Shaping a minibinder against a Listeria DUF5082 protein

The starting design is a 73-residue minibinder whose two helices, joined by an acidic loop, lie along a largely helical target, a DUF5082 domain-containing protein from Listeria.

Target: MTNKLKQINNTLQDLELELSRTKRKREDLEEVDTFGYTTRNKCDNLFAEIAHFWKGDTATRFLNNSYEDTAFKINKLQRDAYQQIEHLAEEERKIKTTINTTEDLYYQEKKRLLEEDN

Starting binder: NIAMKYLRKLREVPEELLDQIEAAMMSSDPSDFDSDDDDDDDDDDDERRALAERLIKKLSEFMDEADILERNL

The two are predicted to dock like this:
């Protein structure tokens, strides 16, 4: 294996490692984003239990305000996670494209070397 | 780790909510917690305390679920 072919293979190995790390980051973040729905459901269950046992105008105002605040916080966290997930997915697509072009360089260099030997 | 940062922020939401609920419940009239009988303040306070204990247990269960996810990150 020539020095140039070895350099291209080393680049491919580095790119595949980068792709794997980026994919892992996205998958971990998708798991946490899914847990955001679990978190919302738990909060909704807390509100439902309190509303069943705590009555009156004071309770109604507190629960409505706390529900809106809680929903806002979780919605913001989920929007932020979605934007980051989209960013990581775009990075993965770019790395895959670079892998493809680097594989083409490997083929072109191998073809060049076969023609040179003749 | 960005996933761990988001998970920690998610955990804070029900924790903070429960603190706010407990503070509001303890500052309220105990009779707001009993729909059937207002004659005995001890019974109303017992129902408020029982509610608080159930909510704390639900939060603990949620935290166990979050801990399991955190170990997999």
């Amino acid at each position: 294996m020539t020095n140039k072919l070895k350099q291209i293979n080393n680049t491919l190995q580095d790119l595949e490692l980068e792709l794997s790390r980026t994919k892992r980051k996205r998958e971990d973040l998708e798991e946490v984003d899914t847990f955001g729905y679990t978190t919302r459901n738990k909060c909704d269950n807390l509100f439902a239990e309190i509303a069943h046992f705590w009555k009156g105008d004071t309770a109604t105002r507190f629960l409505n305000n706390s529900y809106e605040d809680t929903a806002f916080k979780i919605n913001k966290l989920q929007r932020d996670a979605y934007q980051q997930i989209e960013h990581l997915a775009e990075e993965e697509r770019k790395i895959k494209t670079t892998i493809n072009t680097t594989e083409d360089l490997y083929y072109q260099e191998k073809k060049r070397l076969l023609e040179e030997d003749n | 780790n960005i996933a761990m940062k988001y998970l920690r922020k998610l955990r804070e939401v029900p924790e903070e909510l429960l603190d706010q609920i407990e503070a509001a419940m303890m500052s309220s009239d105990p009779s707001d917690f009993d729909s059937d009988d207002d004659d005995d303040d001890d019974d109303d306070d017992d129902e408020r305390r029982a509610l608080a204990e159930r909510l704390i247990k639900k939060l603990s269960e949620f935290m166990d679920e979050a801990d399991i996810l955190e170990r997999n990150l």

The binder's first helix follows a hydrophobic strip running from target V32 and F35 past L77 and F47 to F62 and W54. Its second helix shares F35, covers target L46 and forms salt bridges with target K42 and E49. Every structure and binding effect here is computed, so however plausible, each remains a prediction. Each step mutates the best design so far, called the reference, and is compared with it.

We begin with L51K and L69Q. Binder L51 rests on target E49 and F53, and L69 on target E31, V32 and F35. The pair is predicted to weaken binding and is dropped. The lysine retains F53, while the glutamine only grazes F35. A polar amide probably covers this hydrophobic patch poorly, though either mutation could be responsible.

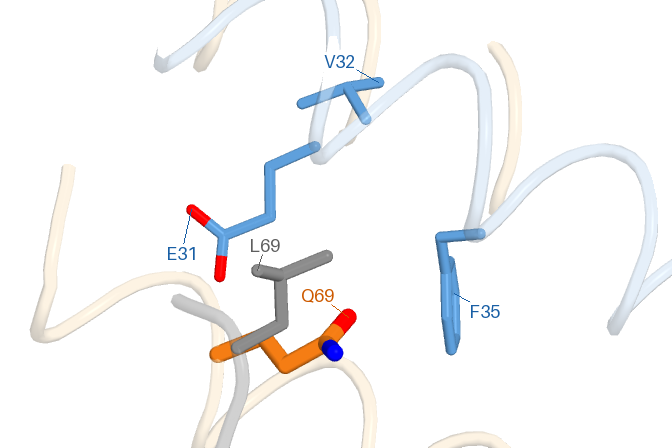
L69Q beside target E31, V32 and F35, with the old side chain gray, the new one orange and target residues blue. Only one of the repeated predictions is pictured each time, with dashes for its possible hydrogen bonds; only those that persist from model to model count as bonds in the text.

The next step combines L17M and A66K. Binder L17 touches target C43 and F47, and A66 touches target F35. The variant underperforms in silico. Both new residues keep those partners, so the contacts offer little explanation, although a charged lysine may be unwelcome against the F35 ring.

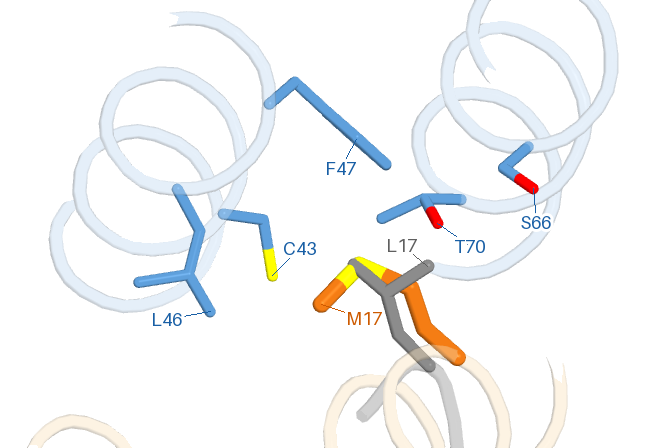
L17M with target C43, L46 and F47.

Now come A3K, L7R, V13I and M25V. The original residues touch, respectively, target D28, the V32 and F35 pair, I74, and W54. The modelled interface deteriorates sharply. Binder K3 gains a salt bridge to target E31, and I13 and V25 keep their partners, but R7 loses target V32. Crowding two positive charges around target F35 plausibly costs more than the bridge returns.

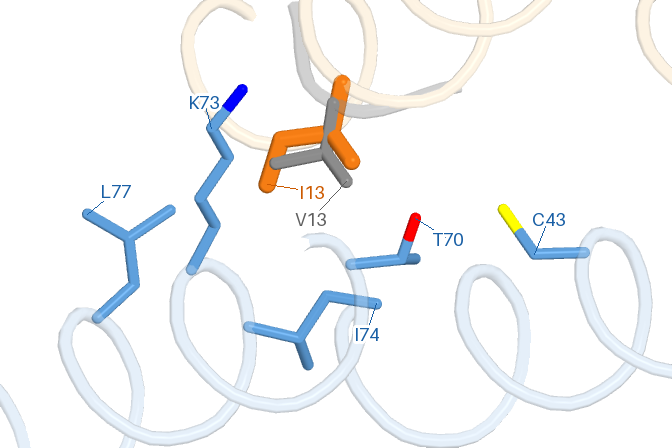
V13I with target T70, K73 and I74.

P14H and A24F replace a proline lying against target T39 and C43 and an alanine against target W54 and F62. The design ranks about level, and the reference stays. The phenylalanine additionally reaches target T58 and A59, while the histidine keeps only T39. Gains and losses may cancel.

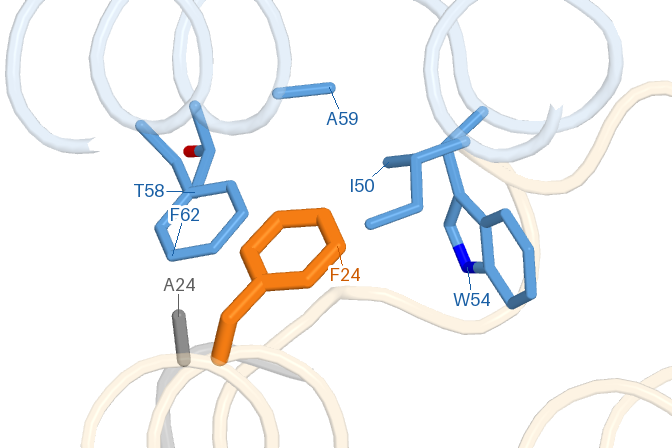
A24F with target W54, T58, A59 and F62.

Consider L10Y with S28Q. Binder L10 sits among target F35, G36, T39 and L77, and S28 meets target W54. Predicted binding is essentially unchanged. The tyrosine extends to target V32 and Q78, and the glutamine stays on W54. There appears to be room for a ring at position 10, without an evident reward.

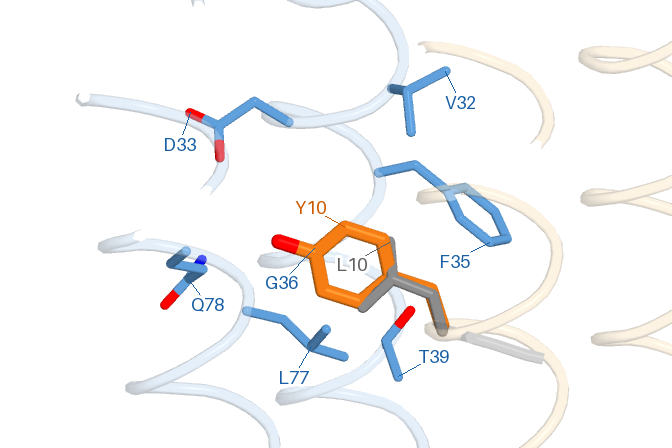
L10Y with target V32, F35, G36, T39, L77 and Q78.

Next are I2Q, E16I, L17A and L73F. Binder I2 touches target Q84, E16 pairs with target K73, L17 meets target C43 and F47, and L73 covers target D28 and V32. The variant performs comparably in silico. The salt bridge disappears, Q2 makes only glancing contact and A17 keeps just F47, while F73 retains the leucine's partners. The lost contacts seem dispensable in this combination.

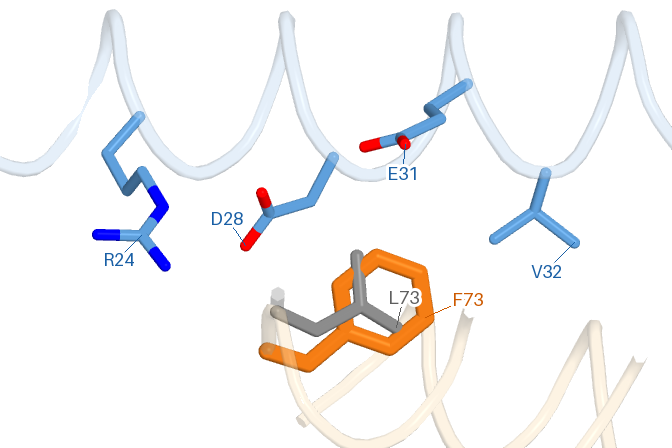
L73F with target D28 and V32.

L17M returns alongside A24W, A66N and L69H. Binder L17 touches target C43 and F47, A24 touches target W54 and F62, and both A66 and L69 touch target F35, with L69 also on E31 and V32. This design ranks lower. The methionine holds its contacts and the tryptophan adds target T58, but the asparagine leaves F35 and the histidine has no lasting partner. As with L69Q, uncovering the F35 patch is a likely cost.

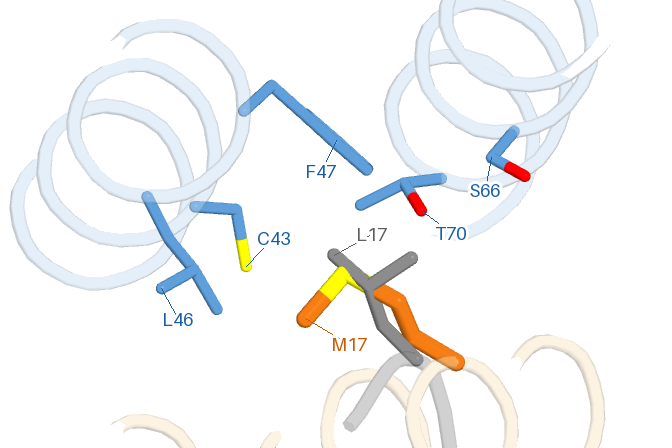
L17M with target C43, F47 and T70.

The following step brings L10P, F33Y, E65W and A66Q. Binder L10, E65 and A66 all border target F35, E65 also pairs with target K42, and F33 touches target W54. Binding is predicted to weaken greatly, and the binder can no longer be placed reliably. Proline lacks the backbone NH that a helix needs, making L10P a reasonable suspect, but an unproven one.

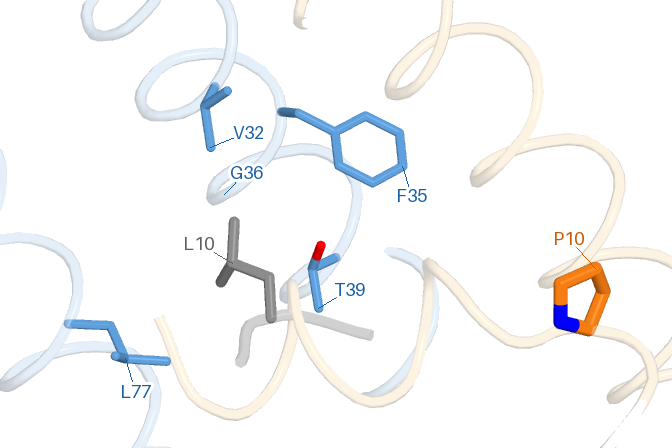
L10P laid onto the earlier pose, with target F35, G36, T39 and L77.

Take R54M and N72Y. Binder R54 forms a salt bridge with target E49 and leans on F53, while N72 skims target R24. The modelled interface is about as good as before. Methionine touches E49 without a charge, and residue 72 makes a backbone hydrogen bond to R24. Binder K58 remains beside E49, perhaps making the arginine expendable.

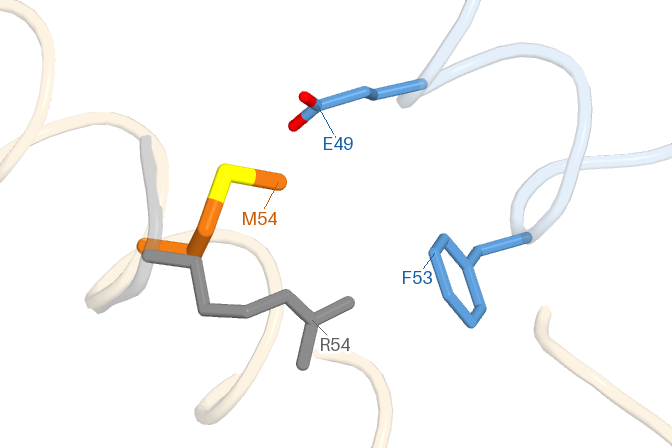
R54M with target E49 and F53.

A3G, Y6D, L51M and K58I come together. Binder A3 touches target D28, Y6 covers target L29, V32 and A81, L51 meets target E49 and F53, and K58 rests on target L46 while pairing with E49. The variant ranks far lower, with no trustworthy bound arrangement. Aspartate would put a charge on a hydrophobic surface, and glycine could loosen the helix, though neither is tested separately.

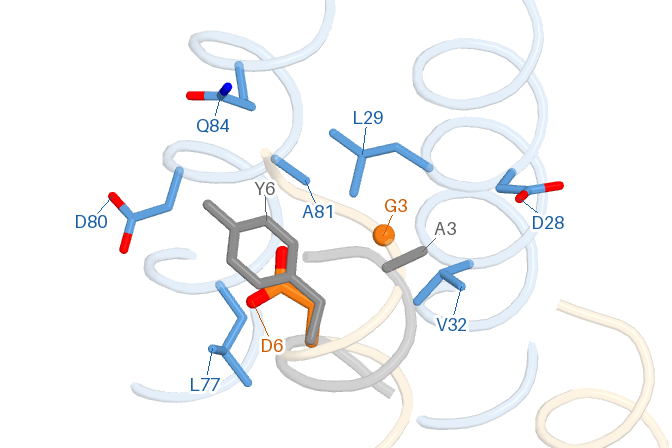
Y6D and A3G laid onto the earlier pose, with target D28, L29, V32 and A81.

We turn to D32T and F62W. Binder D32 shares a backbone hydrogen bond with target K55, and the binder's own F62 lies against target F35, T39 and K42. The pair outperforms the reference in silico and replaces it. The tryptophan touches target T39, K42 and C43 and hydrogen-bonds to T39, while the threonine has no stable contact. Binder R48 now reaches target W54 and L59 reaches L46, although P14 loses its partners. The larger ring may fill its site better, but the two mutations share the credit.

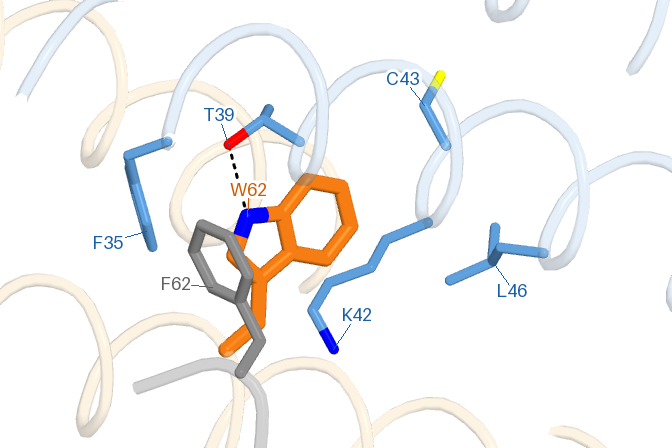
F62W with target F35, T39, K42 and C43.

On this background come Y6I, K9G, P14I and Q20R. Binder Y6 covers target L29, V32 and A81, K9 touches target L77, and P14 is now unengaged. Binder Q20 meets target F62 and hydrogen-bonds to S66. The set is predicted to strengthen binding and becomes the reference. Binder I6 settles against target V32, L77, D80 and A81, while G9 hardly reaches L77. The isoleucine at 14 covers target F35 and T39, and R20 keeps the glutamine's contacts while adding a salt bridge to target D69. Better hydrophobic fit, charge pairing and removal of a helical proline could all contribute, even though binder W62 loses its contact and hydrogen bond with T39.

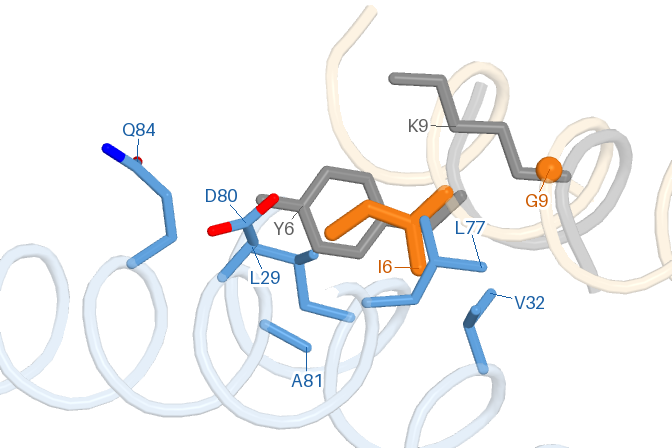
Y6I and K9G with target V32, L77, D80 and A81.

L10Y is tried again, with I21V. Binder L10 now touches target F35, G36, I74 and L77, and I21 touches target L46, I50 and F62. The ranking scarcely moves. The tyrosine adds target V32, whereas the shorter valine only brushes I50 and F62. Again the ring appears tolerated, although it could be offsetting a loss at position 21.

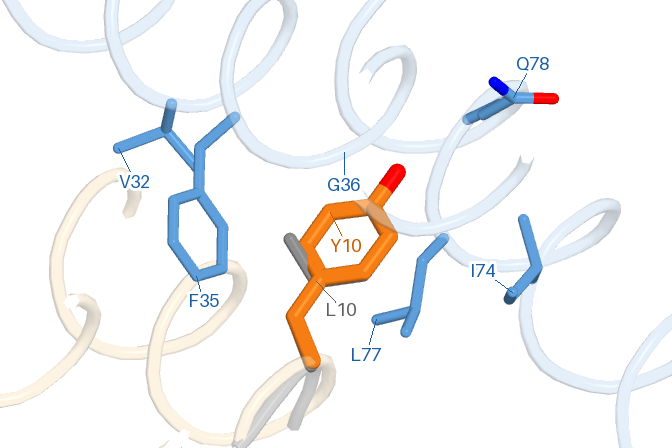
L10Y with target V32, F35, G36, I74 and L77.

Next we have R20E, L55M, E61S and E65D. Binder R20 engages target F62, S66 and D69, L55 covers target L46 and I50, E61 has no regular partner, and E65 pairs with target K42. Predicted binding holds roughly steady. Binder E20 keeps F62 and the S66 hydrogen bond but faces the like charge of D69, and D65 loses the K42 bridge. Methionine adds target E49, and serine stays unengaged. These salt bridges apparently matter less than one might expect.

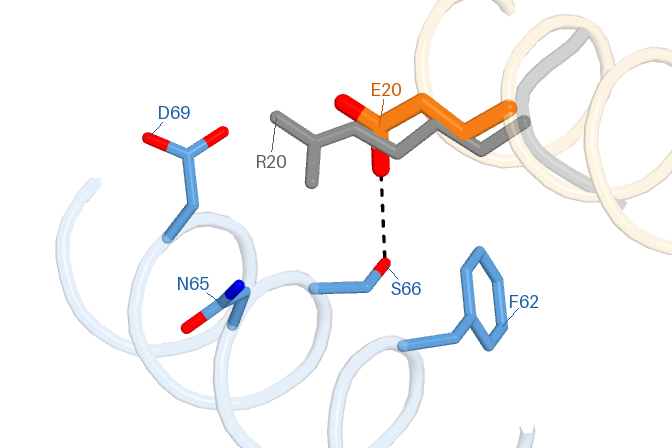
R20E with target F62, S66 and D69.

Another step joins I2A, L10Y, S28A and L55S. Binder I2 touches target L29 and Q84, L10 sits between target F35, G36, I74 and L77, S28 is free, and L55 covers target L46 and I50. The variant ties with the reference in silico, more or less. Contacts fade at positions 2 and 55, while the tyrosine again adds target V32. Binder A28, T32 and F33 engage target W54, so the loop may be compensating.

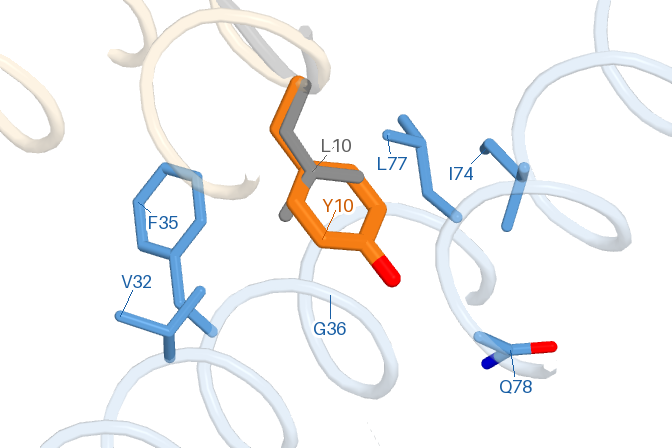
L10Y with target V32, F35, I74 and L77.

Now take E16K, L51Y, A66L and L73Q. Binder E16 pairs with target K73 and lies near D69, L51 touches target E49, A66 touches target F35, and L73 covers target D28 and V32. The modelled interface deteriorates. The tyrosine hydrogen-bonds to E49 and reaches target I50 and F53, and the leucine stays on F35, but the lysine and glutamine barely meet their neighbours. Since E16I and L73F were tolerated together, simply losing the bridge seems an insufficient explanation. Exposing V32, adding positive charge near K73 or enlarging position 66 may matter more.

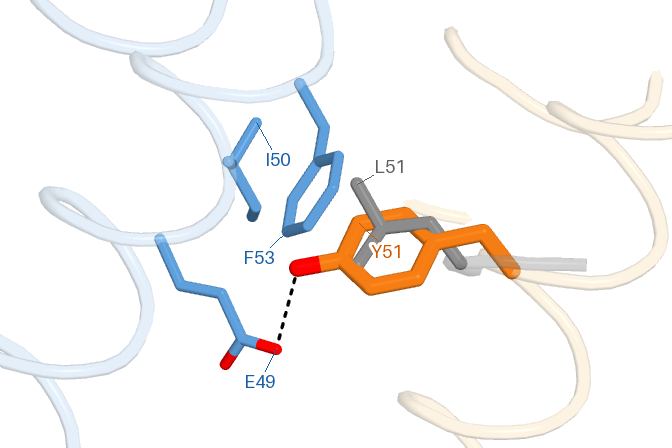
L51Y with target E49, I50 and F53.

S28A and D34A alter two binder loop residues that make no persistent contact. The design ranks much the same. Binder A28 meets target W54, A34 forms a backbone hydrogen bond with target F53, and T32 bonds to target W54 and K55. Helix contacts with target L46, I50 and W54 are lost, suggesting an even trade.

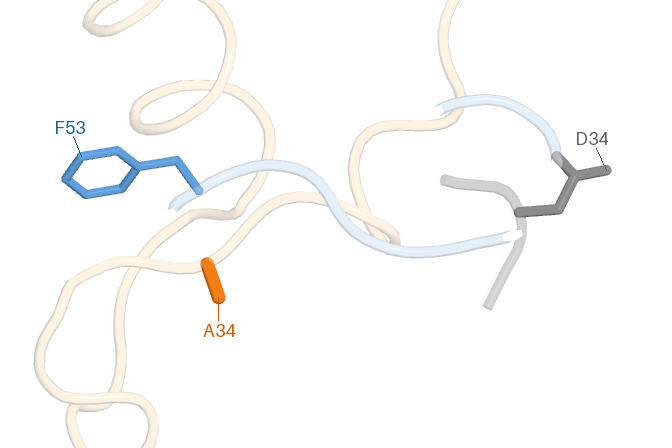
D34A beside target F53, with the old binder laid onto the new pose.

K5R and S35Q likewise replace binder residues with no settled partner. No appreciable change in binding is predicted. The arginine forms a salt bridge with target D80, and the glutamine remains unengaged. An exposed charge pair competes with water, which may explain the lack of gain.

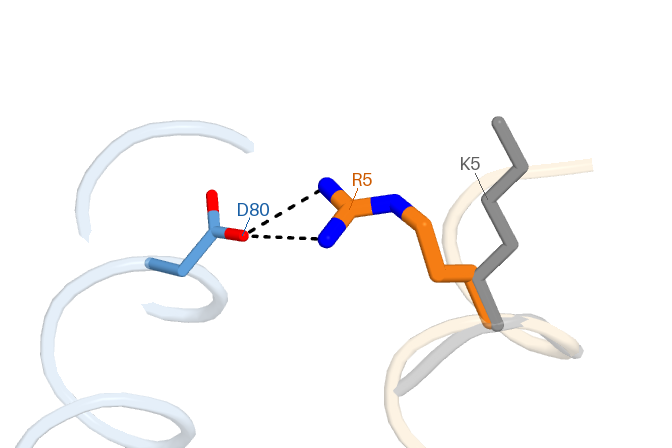
K5R with target D80.

The best design overall is therefore the reference carrying Y6I, K9G, P14I, Q20R, D32T and F62W. It ranks higher than the start, and its interface is predicted with confidence.

Final binder: NIAMKILRGLREVIEELLDRIEAAMMSSDPSTFDSDDDDDDDDDDDERRALAERLIKKLSEWMDEADILERNL

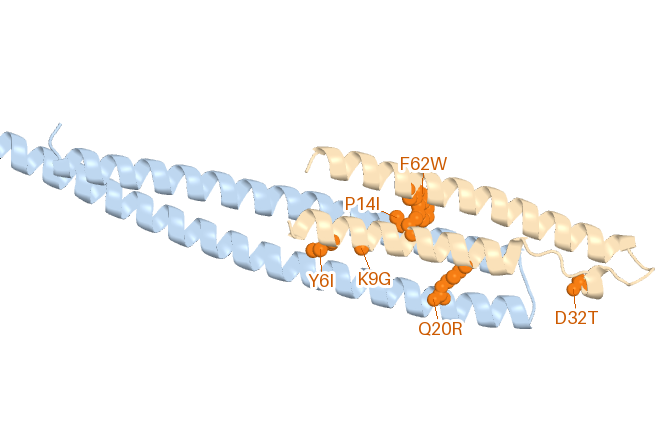
The final complex, with the target pale blue, the binder pale orange and side chains that differ from the start as orange spheres.

The predictions favor hydrophobic coverage of the target, especially around V32 and F35. In the best design, that coverage comes from isoleucine at binder positions 6 and 14, leucine at 7, 10, 69 and 73, and alanine at 66. Tyrosine at 10 and phenylalanine at 73 appear tolerated. Further along, they favor tryptophan at 62 against target K42, C43 and L46, with nonpolar residues at 13, 17, 21 and 25 following target I74, F47, I50 and W54. Position 20 suits a side chain able to touch target F62 and hydrogen-bond to S66, while salt bridges at the edges and extra loop contacts bring no clear gain.

The predictions argue against charged or polar replacements at binder positions 6, 7 and 69, and against proline at 10. Every variant that enlarges A66, changes A3 or L51, or carries L17M also ranks lower. Because mutations always arrive in groups, these are patterns across designs, and no single residue's effect is established.